Designing a minibinder against bacterial TsaE

The target, tRNA threonylcarbamoyladenosine biosynthesis protein TsaE: MVRVTSSSPFETEEIGRRLGRLLKAGDIVCLFGDLGAGKTTMVKGIASSFGISSRDVTSASFTVIAGYPVTPPFYHIDLYRIESPDDLESTGIWDIIGGESVSVIEWAERLGDEKLVQSVRVYFEEPAEDIRVITIEGINEENWSDMQARQA

The starting binder, 86 residues long: ELSFYKVGYEDKDGEIEEEEVEMSPKKFDRLLKRAVKILKKEGVDVSEDNEVSLYIDPDEEEFQMMFMTNNGFSKATFSIEELYEQ

Modelled complex:
């Protein structure tokens, strides 16, 4: 697993941008953390690696699934309001994730346990004010490390 | 010989945005080398090959060269004039 400390929203976005560069069609990113932990900021970072403006990504939507017309298709999914399996089924989520798209899911706890096995999982902890510890599972740690050594 | 470099900043609404700043690759290289030297003197394991992000502090008097390591960020701070001077 990868463990990264962030001390600002900018740093969280940059972590997300680096993670986004590792994603391919079919990848699912599951975000876990309390309200205000930085999940939407992470989504902005990930989306930016696909050419999506951070202003186009918001957390205030009642829309469960937001799609972006990039290649591969990118979906921002926010399950905050999903409280039952029937609610989840009605969203159409299972027709979207894991196919040709990249999906980033906030409140992924709402999916249930078995559907997360093949995902990239991101856990947010706030050990102190303005400090986030972000743990990333399900990625190739060597690919994460190799990006540190890369220069533009 | 000028290139464009992305620089992050906080806009008037508190949102993180980016702009492009024009500078020569030679100037960027000099700033990068200075940042690496500063951080190495502080015991930080960074090099010129590390991924670097540029960020303008909210007061707009300074900017940072931010080196993303495997477990966080290390930063070297410069006056904002050094970002915009040729």
């Amino acid at each position: 697993m990868v463990r990264v400390t962030s001390s600002s929203p900018f740093e969280t976005e940059e972590i997300g941008r680096r993670l986004g560069r590792l994603l391919k069609a079919g990848d699912i990113v599951c975000l876990f953390g309390d309200l205000g932990a930085g999940k939407t900021t992470m989504v902005k970072g990930i989306a930016s690696s696909f050419g999506i403006s951070s202003r186009d990504v918001t957390s205030a939507s009642f829309t469960v699934i937001a799609g972006y017309p990039v290649t591969p298709p990118f979906y921002h999914i926010d399950l905050y309001r999903i409280e039952s399996p029937d609610d989840l089924e009605s969203t159409g989520i299972w027709d979207i994730i894991g196919g040709e798209s990249v999906s980033v899911i906030e409140w992924a706890e709402r999916l249930g346990d078995e559907k997360l096995v093949q995902s990239v999982r991101v856990y947010f902890e706030e050990p102190a004010e303005d400090i986030r510890v972000i743990t990333i599972e399900g990625i190739n740690e060597e690919n994460w490390s190799d990006m540190q050594a890369r220069q533009a | 010989e000028l290139s464009f470099y992305k620089v992050g900043y906080e806009d008037k609404d508190g949102e993180i945005e980016e702009e492009e700043v024009e500078m020569s690759p030679k100037k960027f290289d000099r700033l990068l080398k200075r940042a690496v030297k500063i951080l190495k003197k502080e015991g930080v394991d960074v090099s010129e090959d590390n991924e670097v992000s540029l960020y303008i502090d909210p007061d707009e008097e300074e900017f940072q060269m931010m080196f993303m390591t495997n477990n966080g960020f290390s930063k070297a701070t410069f006056s904002i004039e050094e970002l915009y001077e040729q």

The site centres on a target helix that presents hydrophobic F10 and I15 among charged E11, E13, E14, R18 and R21. Around it lie the target's first strand (V4, T5), a polar patch (K44, S54, R55) and its C-terminal stretch, W144 to A152. The binder meets this surface with a β-sheet and its loops.

All structures and binding outcomes here are computed predictions, untested by experiment. Mutations always refer to the binder, and each candidate is built on and compared with the running best, initially the starting design.

Candidate 1. E51D shortens a strand 3 glutamate that forms a salt bridge with target R21 but lies near the like-charged target E14. Predicted binding is unchanged, so the mutation is not kept. D51 pairs with target R18 and R21 and escapes the repulsion, but contacts lost by binder M68 and N70 may offset this.

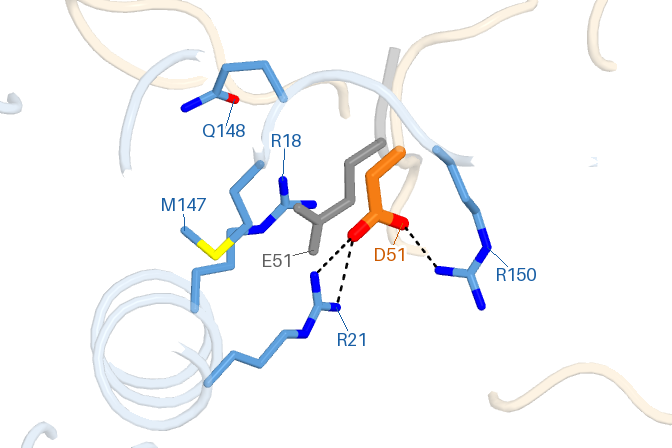
E51D beside target R18, R21 and Q148, with the old side chain gray, the new one orange and target residues blue. Here and below, any dashes link polar atoms that lie close in one sampled model; the text goes by what most predictions agree on, which may be fewer bonds.

Candidate 2. D49Q neutralizes a loop residue that grazes target Q148 to Q151. It is predicted to be tolerated, without benefit. Q49 gains a backbone hydrogen bond to target R150, while binder N70 loses contacts with target W144 and S145, perhaps an even trade.

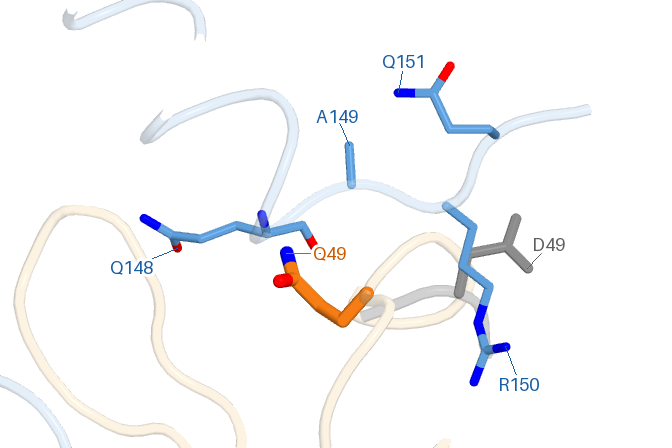
D49Q beside target Q148 to Q151.

Candidate 3. F28Q+N71W changes a helix 1 residue that skims target Q151 and a loop residue that bonds backbone to backbone with target T5. The pair is predicted to weaken binding greatly. No reliable complex emerges; tryptophan may crowd the loop, or losing phenylalanine may destabilize the fold.

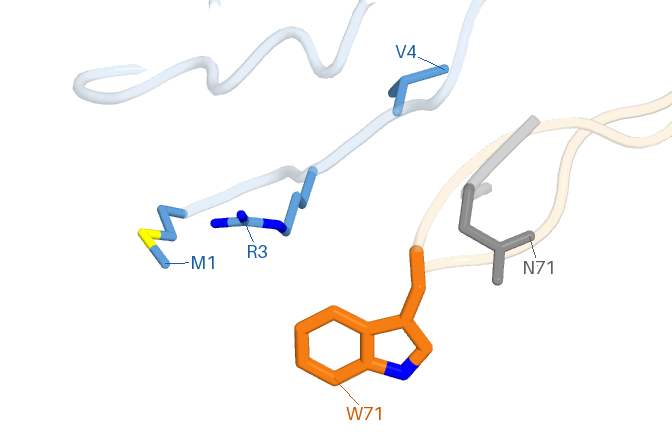
N71W overlaid on the earlier pose, near target M1, R3 and V4.

Candidate 4. E17Q removes the charge from a strand 2 residue that rests against target R55 in a salt bridge. Predicted binding is unchanged. Q17 has no lasting target contact, so the bridge seems dispensable in this particular design.

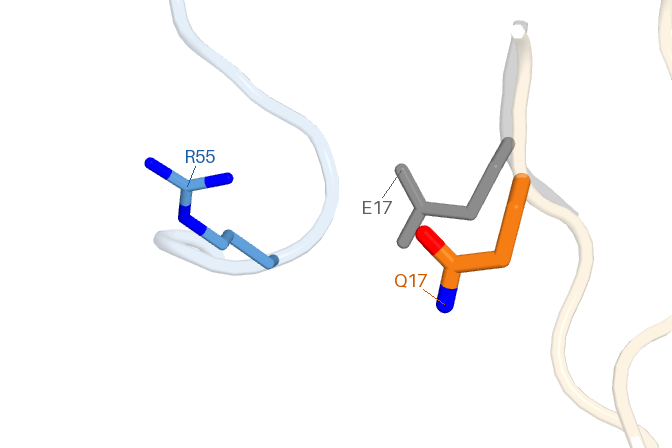
E17Q beside target R55.

Candidate 5. In E48Y+Y55I+T69G+G72Q, the old Y55 lies against target F10, T69 makes a backbone hydrogen bond to target R18, G72 brushes target V4 and T5, and E48 has no steady partner. The candidate underperforms in silico. Those contacts persist, though binder S53 loses its packing with target F10. Glycine may loosen the loop, but no single cause is isolated.

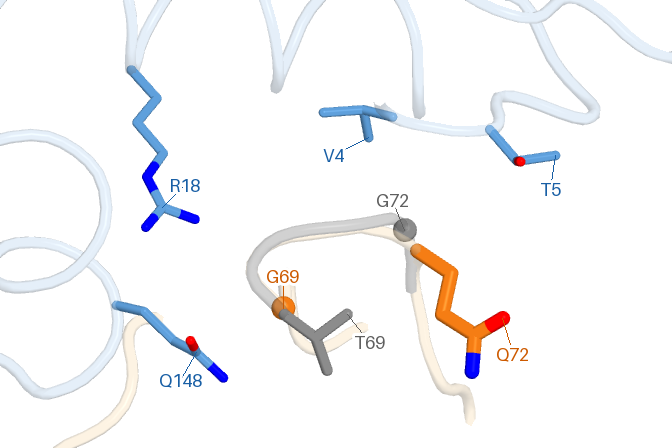
T69G+G72Q near target V4, T5, R18 and Q148.

Candidate 6. E17Q+K26A+N71D+S79P alters the partners of target R55 (E17) and T5 (N71), plus two residues without steady contacts. The set is predicted to be tolerated and is not kept. Q17 only grazes target R55, while D71 retains the backbone bond, which evidently does not require asparagine.

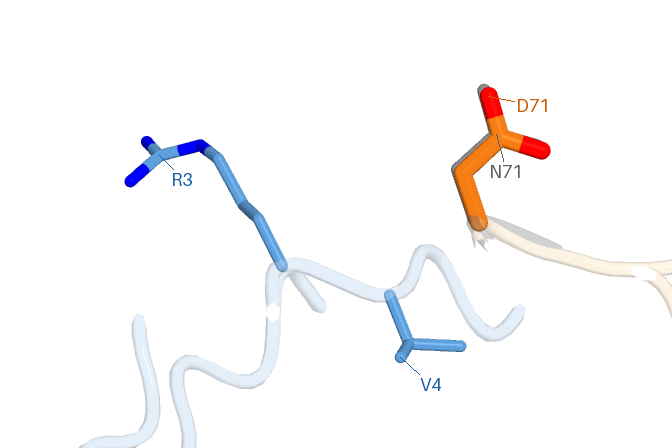
N71D near target R3 and V4.

Candidate 7. Y55W enlarges the strand 3 ring lying against target F10. Predicted binding is reduced. W55 still meets that residue, so the contacts do not explain the loss; the larger ring may simply fit less well.

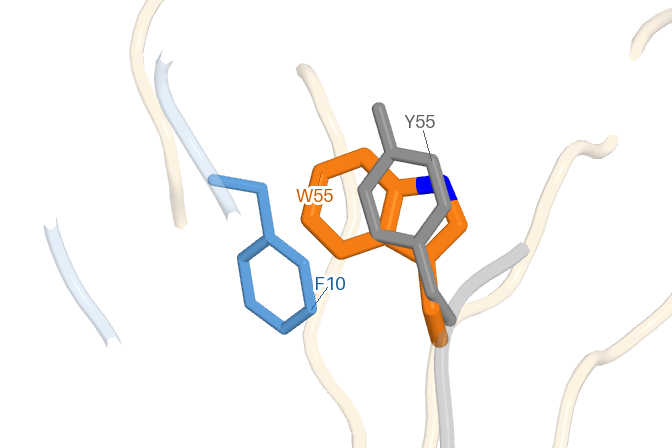
Y55W beside target F10.

Candidate 8. K75H replaces a strand 5 lysine salt-bridged to target E11. The candidate is predicted to bind about as well. H75 hydrogen-bonds to the same glutamate and binder E51 gains a bridge to target R18, which may compensate.

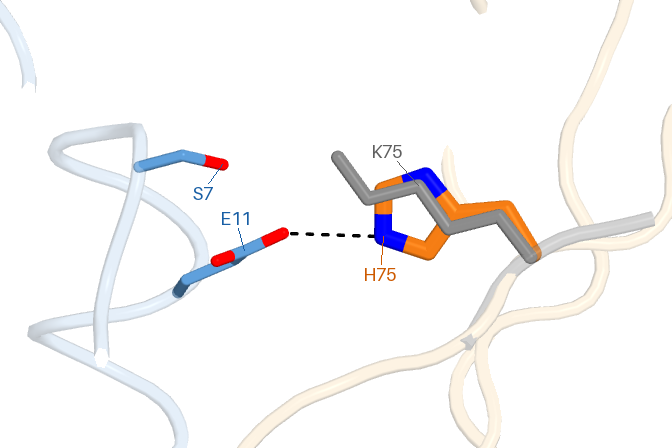
K75H near target S7 and E11.

Candidate 9. G72E adds a side chain to the loop glycine that brushes target V4 and T5. It is predicted to strengthen binding and becomes the running best. E72 itself holds no steady contact, but neighbouring N71 now packs against target V4 and hydrogen-bonds to target W144. The benefit is probably indirect, through a reshaped or stiffer loop.

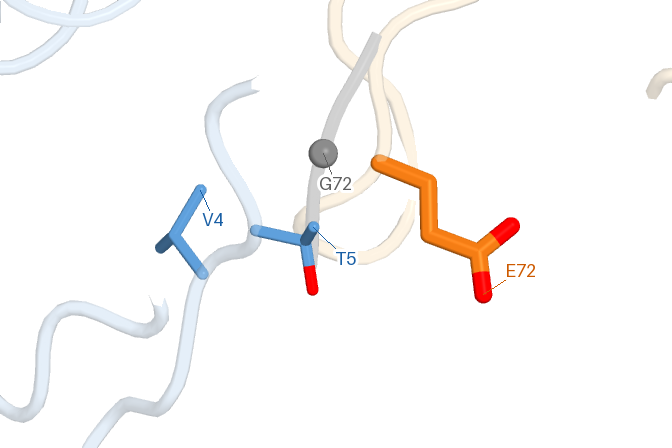
G72E near target V4 and T5.

Candidate 10. E17Q again neutralizes the salt-bridge partner of target R55, now with E72 present. The mutation is predicted to be damaging. Q17 makes a hydrogen bond in place of the bridge. Since the same change was neutral earlier, the value of this charge appears to depend on the rest of the design.

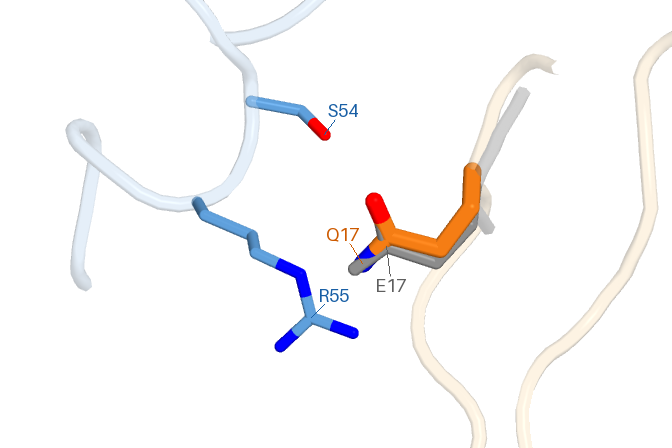
E17Q beside target S54 and R55.

Candidate 11. M66Y+N71T replaces a strand 4 methionine lying on target F10 and E11, and the asparagine touching target V4 and W144. Predicted binding is improved, and both mutations carry forward. Y66 covers the same residues as methionine, T71 restores the backbone bond to target T5, and binder K75 loses its salt bridge. A broader aromatic surface, threonine's preference for an extended backbone, or both may be responsible.

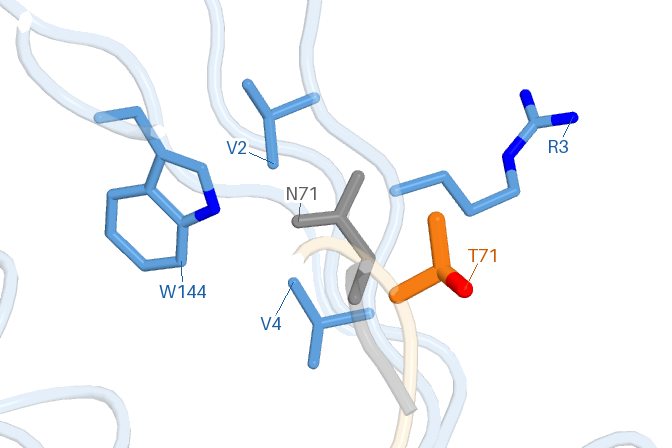
N71T near target V2, R3, V4 and W144.

Candidate 12. Y5F+E51D+Y66Q+M68R changes the residues touching target A152 (Y5), R18, R21 and Q148 (E51), F10 and E11 (Y66), and I15, R18 and W144 (M68). It is predicted to bind far worse. The binder cannot be placed reliably. Plausibly, R68 brings charge into a hydrophobic patch beside positive target R18, while Q66 gives up aromatic packing.

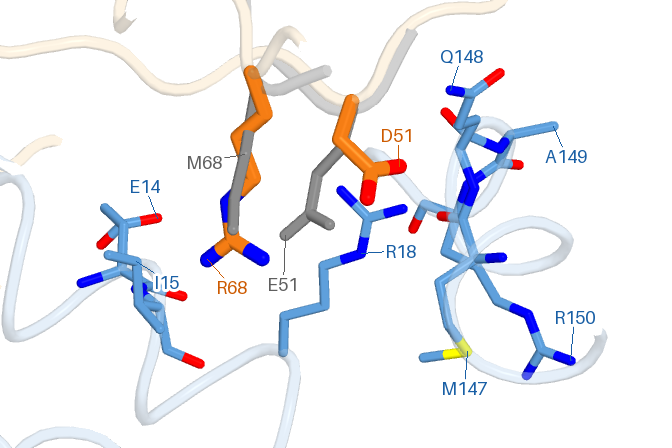
M68R+E51D overlaid on the earlier pose, near target E14, I15, R18 and Q148.

Candidate 13. L32V+E51D+V52I+K75Y alters the glutamate bridging target R18 and R21, its neighbour V52, which skims target Q151, and two residues currently without steady contacts. The candidate outperforms the running best in silico and replaces it. D51 keeps the bridge to target R21, touches target A149 and avoids target E14, while Y75 finds no steady partner. Less repulsion may help, but E51D alone was neutral in the starting design, so credit cannot be assigned.

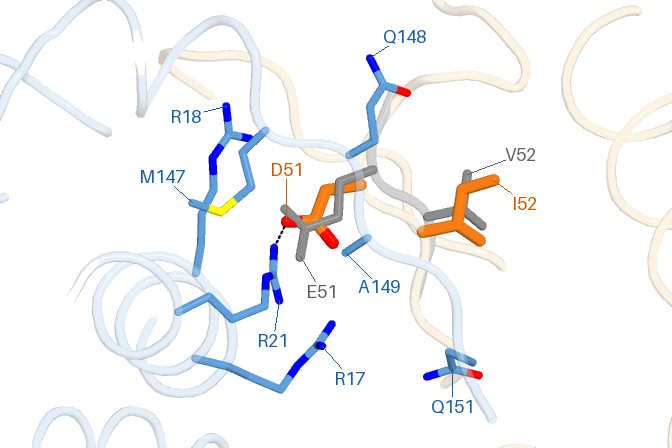
E51D+V52I near target R18, R21, A149 and Q151.

Candidate 14. K6R+E15L+I16V+N70G changes a light contact with target Q151 (K6), a salt bridge to target K44 (E15), packing against target P9, F10 and E13 (I16), and hydrogen bonds to target R18, W144 and S145 (N70). Predicted binding is sharply reduced. The bound arrangement is uncertain, but stripping polar anchors from two parts of the site is a likely cause.

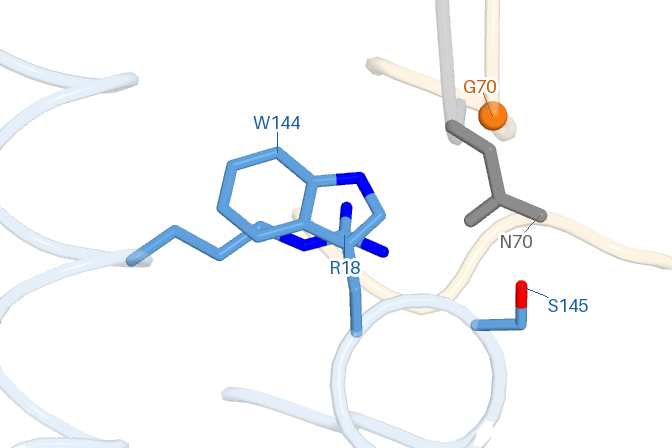
N70G overlaid on the earlier pose, near target R18, W144 and S145.

Candidate 15. K6S+N50S+Y55L+M68Y alters two residues grazing target Q151 and A149, the ring on target F10, and the methionine among target I15, R18 and W144. The set is predicted to be severely damaging. No dependable complex is available to inspect; rigid tyrosine may not fit where flexible methionine does, and leucine gives up ring-to-ring contact.

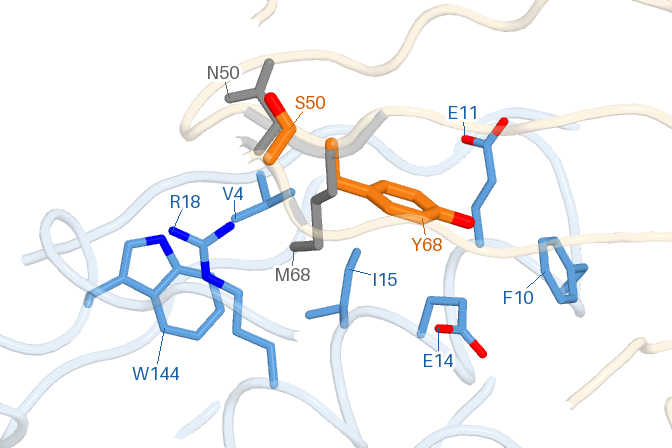
M68Y+N50S overlaid on the earlier pose, with target I15, R18 and W144.

Candidate 16. Y55F removes the hydroxyl from the ring against target F10. Predicted binding is unchanged, and tyrosine stays. F55 makes the same contact, suggesting that the six-membered ring matters more than its hydroxyl.

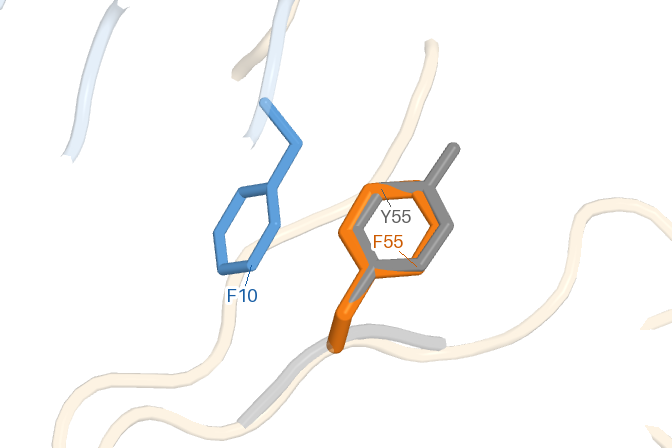
Y55F beside target F10.

Candidate 17. D49N neutralizes the loop aspartate that lightly touches target Q148. It is predicted to be tolerated and is not kept. N49 only brushes target Q148 and A149, which, together with D49Q, suggests a peripheral position.

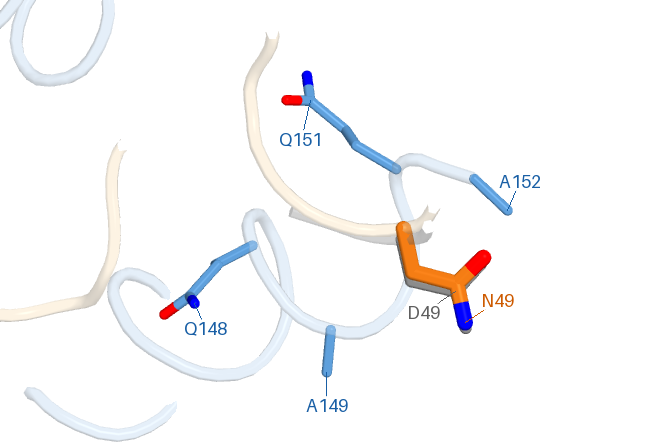
D49N near target Q148, A149, Q151 and A152.

Candidate 18. G8W+M68R+N70W+T71F enlarges a glycine near target F10, the methionine on target I15, R18 and W144, and the loop residues bonded to target S145 and T5. It underperforms heavily in silico. No trustworthy placement is found; the added bulk may obstruct the interface, and R68 is again a suspect.

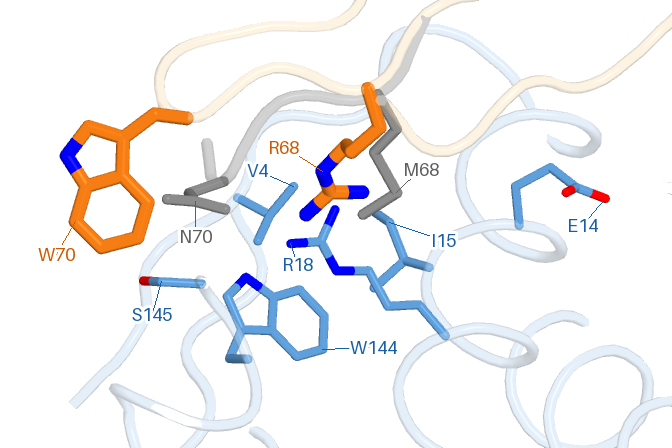
N70W+M68R overlaid on the earlier pose, near target I15, R18, W144 and S145.

Candidate 19. E17P+Y55F+E72F+F73I changes the partners of target S54 and R55 (E17), F10 (Y55), and E11, E14 and I15 (F73), plus E72, which skims target V4 and T5. It is predicted to weaken binding greatly, leaving no clear binding mode. Y55F alone was neutral, so suspicion falls on proline disrupting strand 2, the altered loop, or the lost F73 ring.

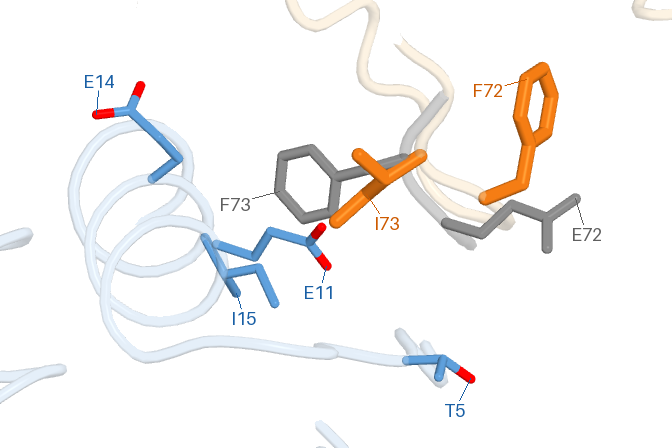
F73I+E72F overlaid on the earlier pose, near target T5, E11, E14 and I15.

The best design overall is candidate 13, which carries L32V+E51D+V52I+M66Y+N71T+G72E+K75Y and is predicted to bind far better than the start.

Its sequence: ELSFYKVGYEDKDGEIEEEEVEMSPKKFDRLVKRAVKILKKEGVDVSEDNDISLYIDPDEEEFQMYFMTNTEFSYATFSIEELYEQ

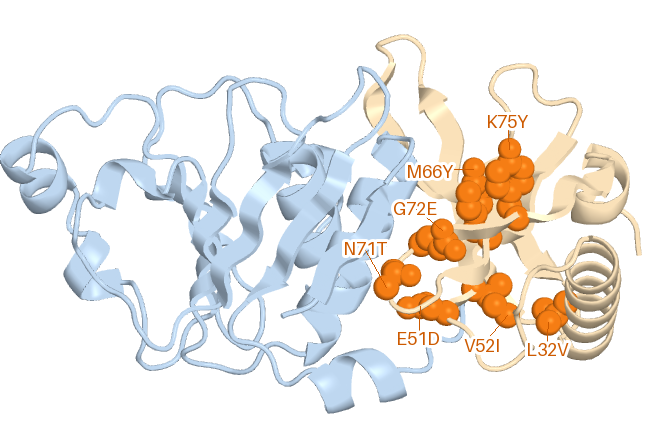
The final complex, with the target pale blue, the binder pale orange and side chains that differ from the start as orange spheres.

Against TsaE, the predictions favor a hydrophobic sheet face over the target helix. Binder I16, tyrosine or phenylalanine at 55, and Y66 surround target F10, while flexible M68 and aromatic F73 cover target I15. In the adjoining binder loop, they favor glutamate over glycine at 72, a compact residue such as threonine at 71 whose backbone pairs with target T5, and N70 hydrogen-bonding to target R18, W144 and S145. Acidic residues at binder 15, 17 and 51 complement target K44, R55 and R21, whereas binder 49 and 75 appear permissive.

The predictions disfavor tryptophan at binder 55 and, in at least one background, loss of the charge at 17. Arginine or tyrosine at 68, replacing N70, large aromatics at 70 to 72, proline in strand 2 and removing the F73 ring also look risky, although each was seen only alongside other mutations.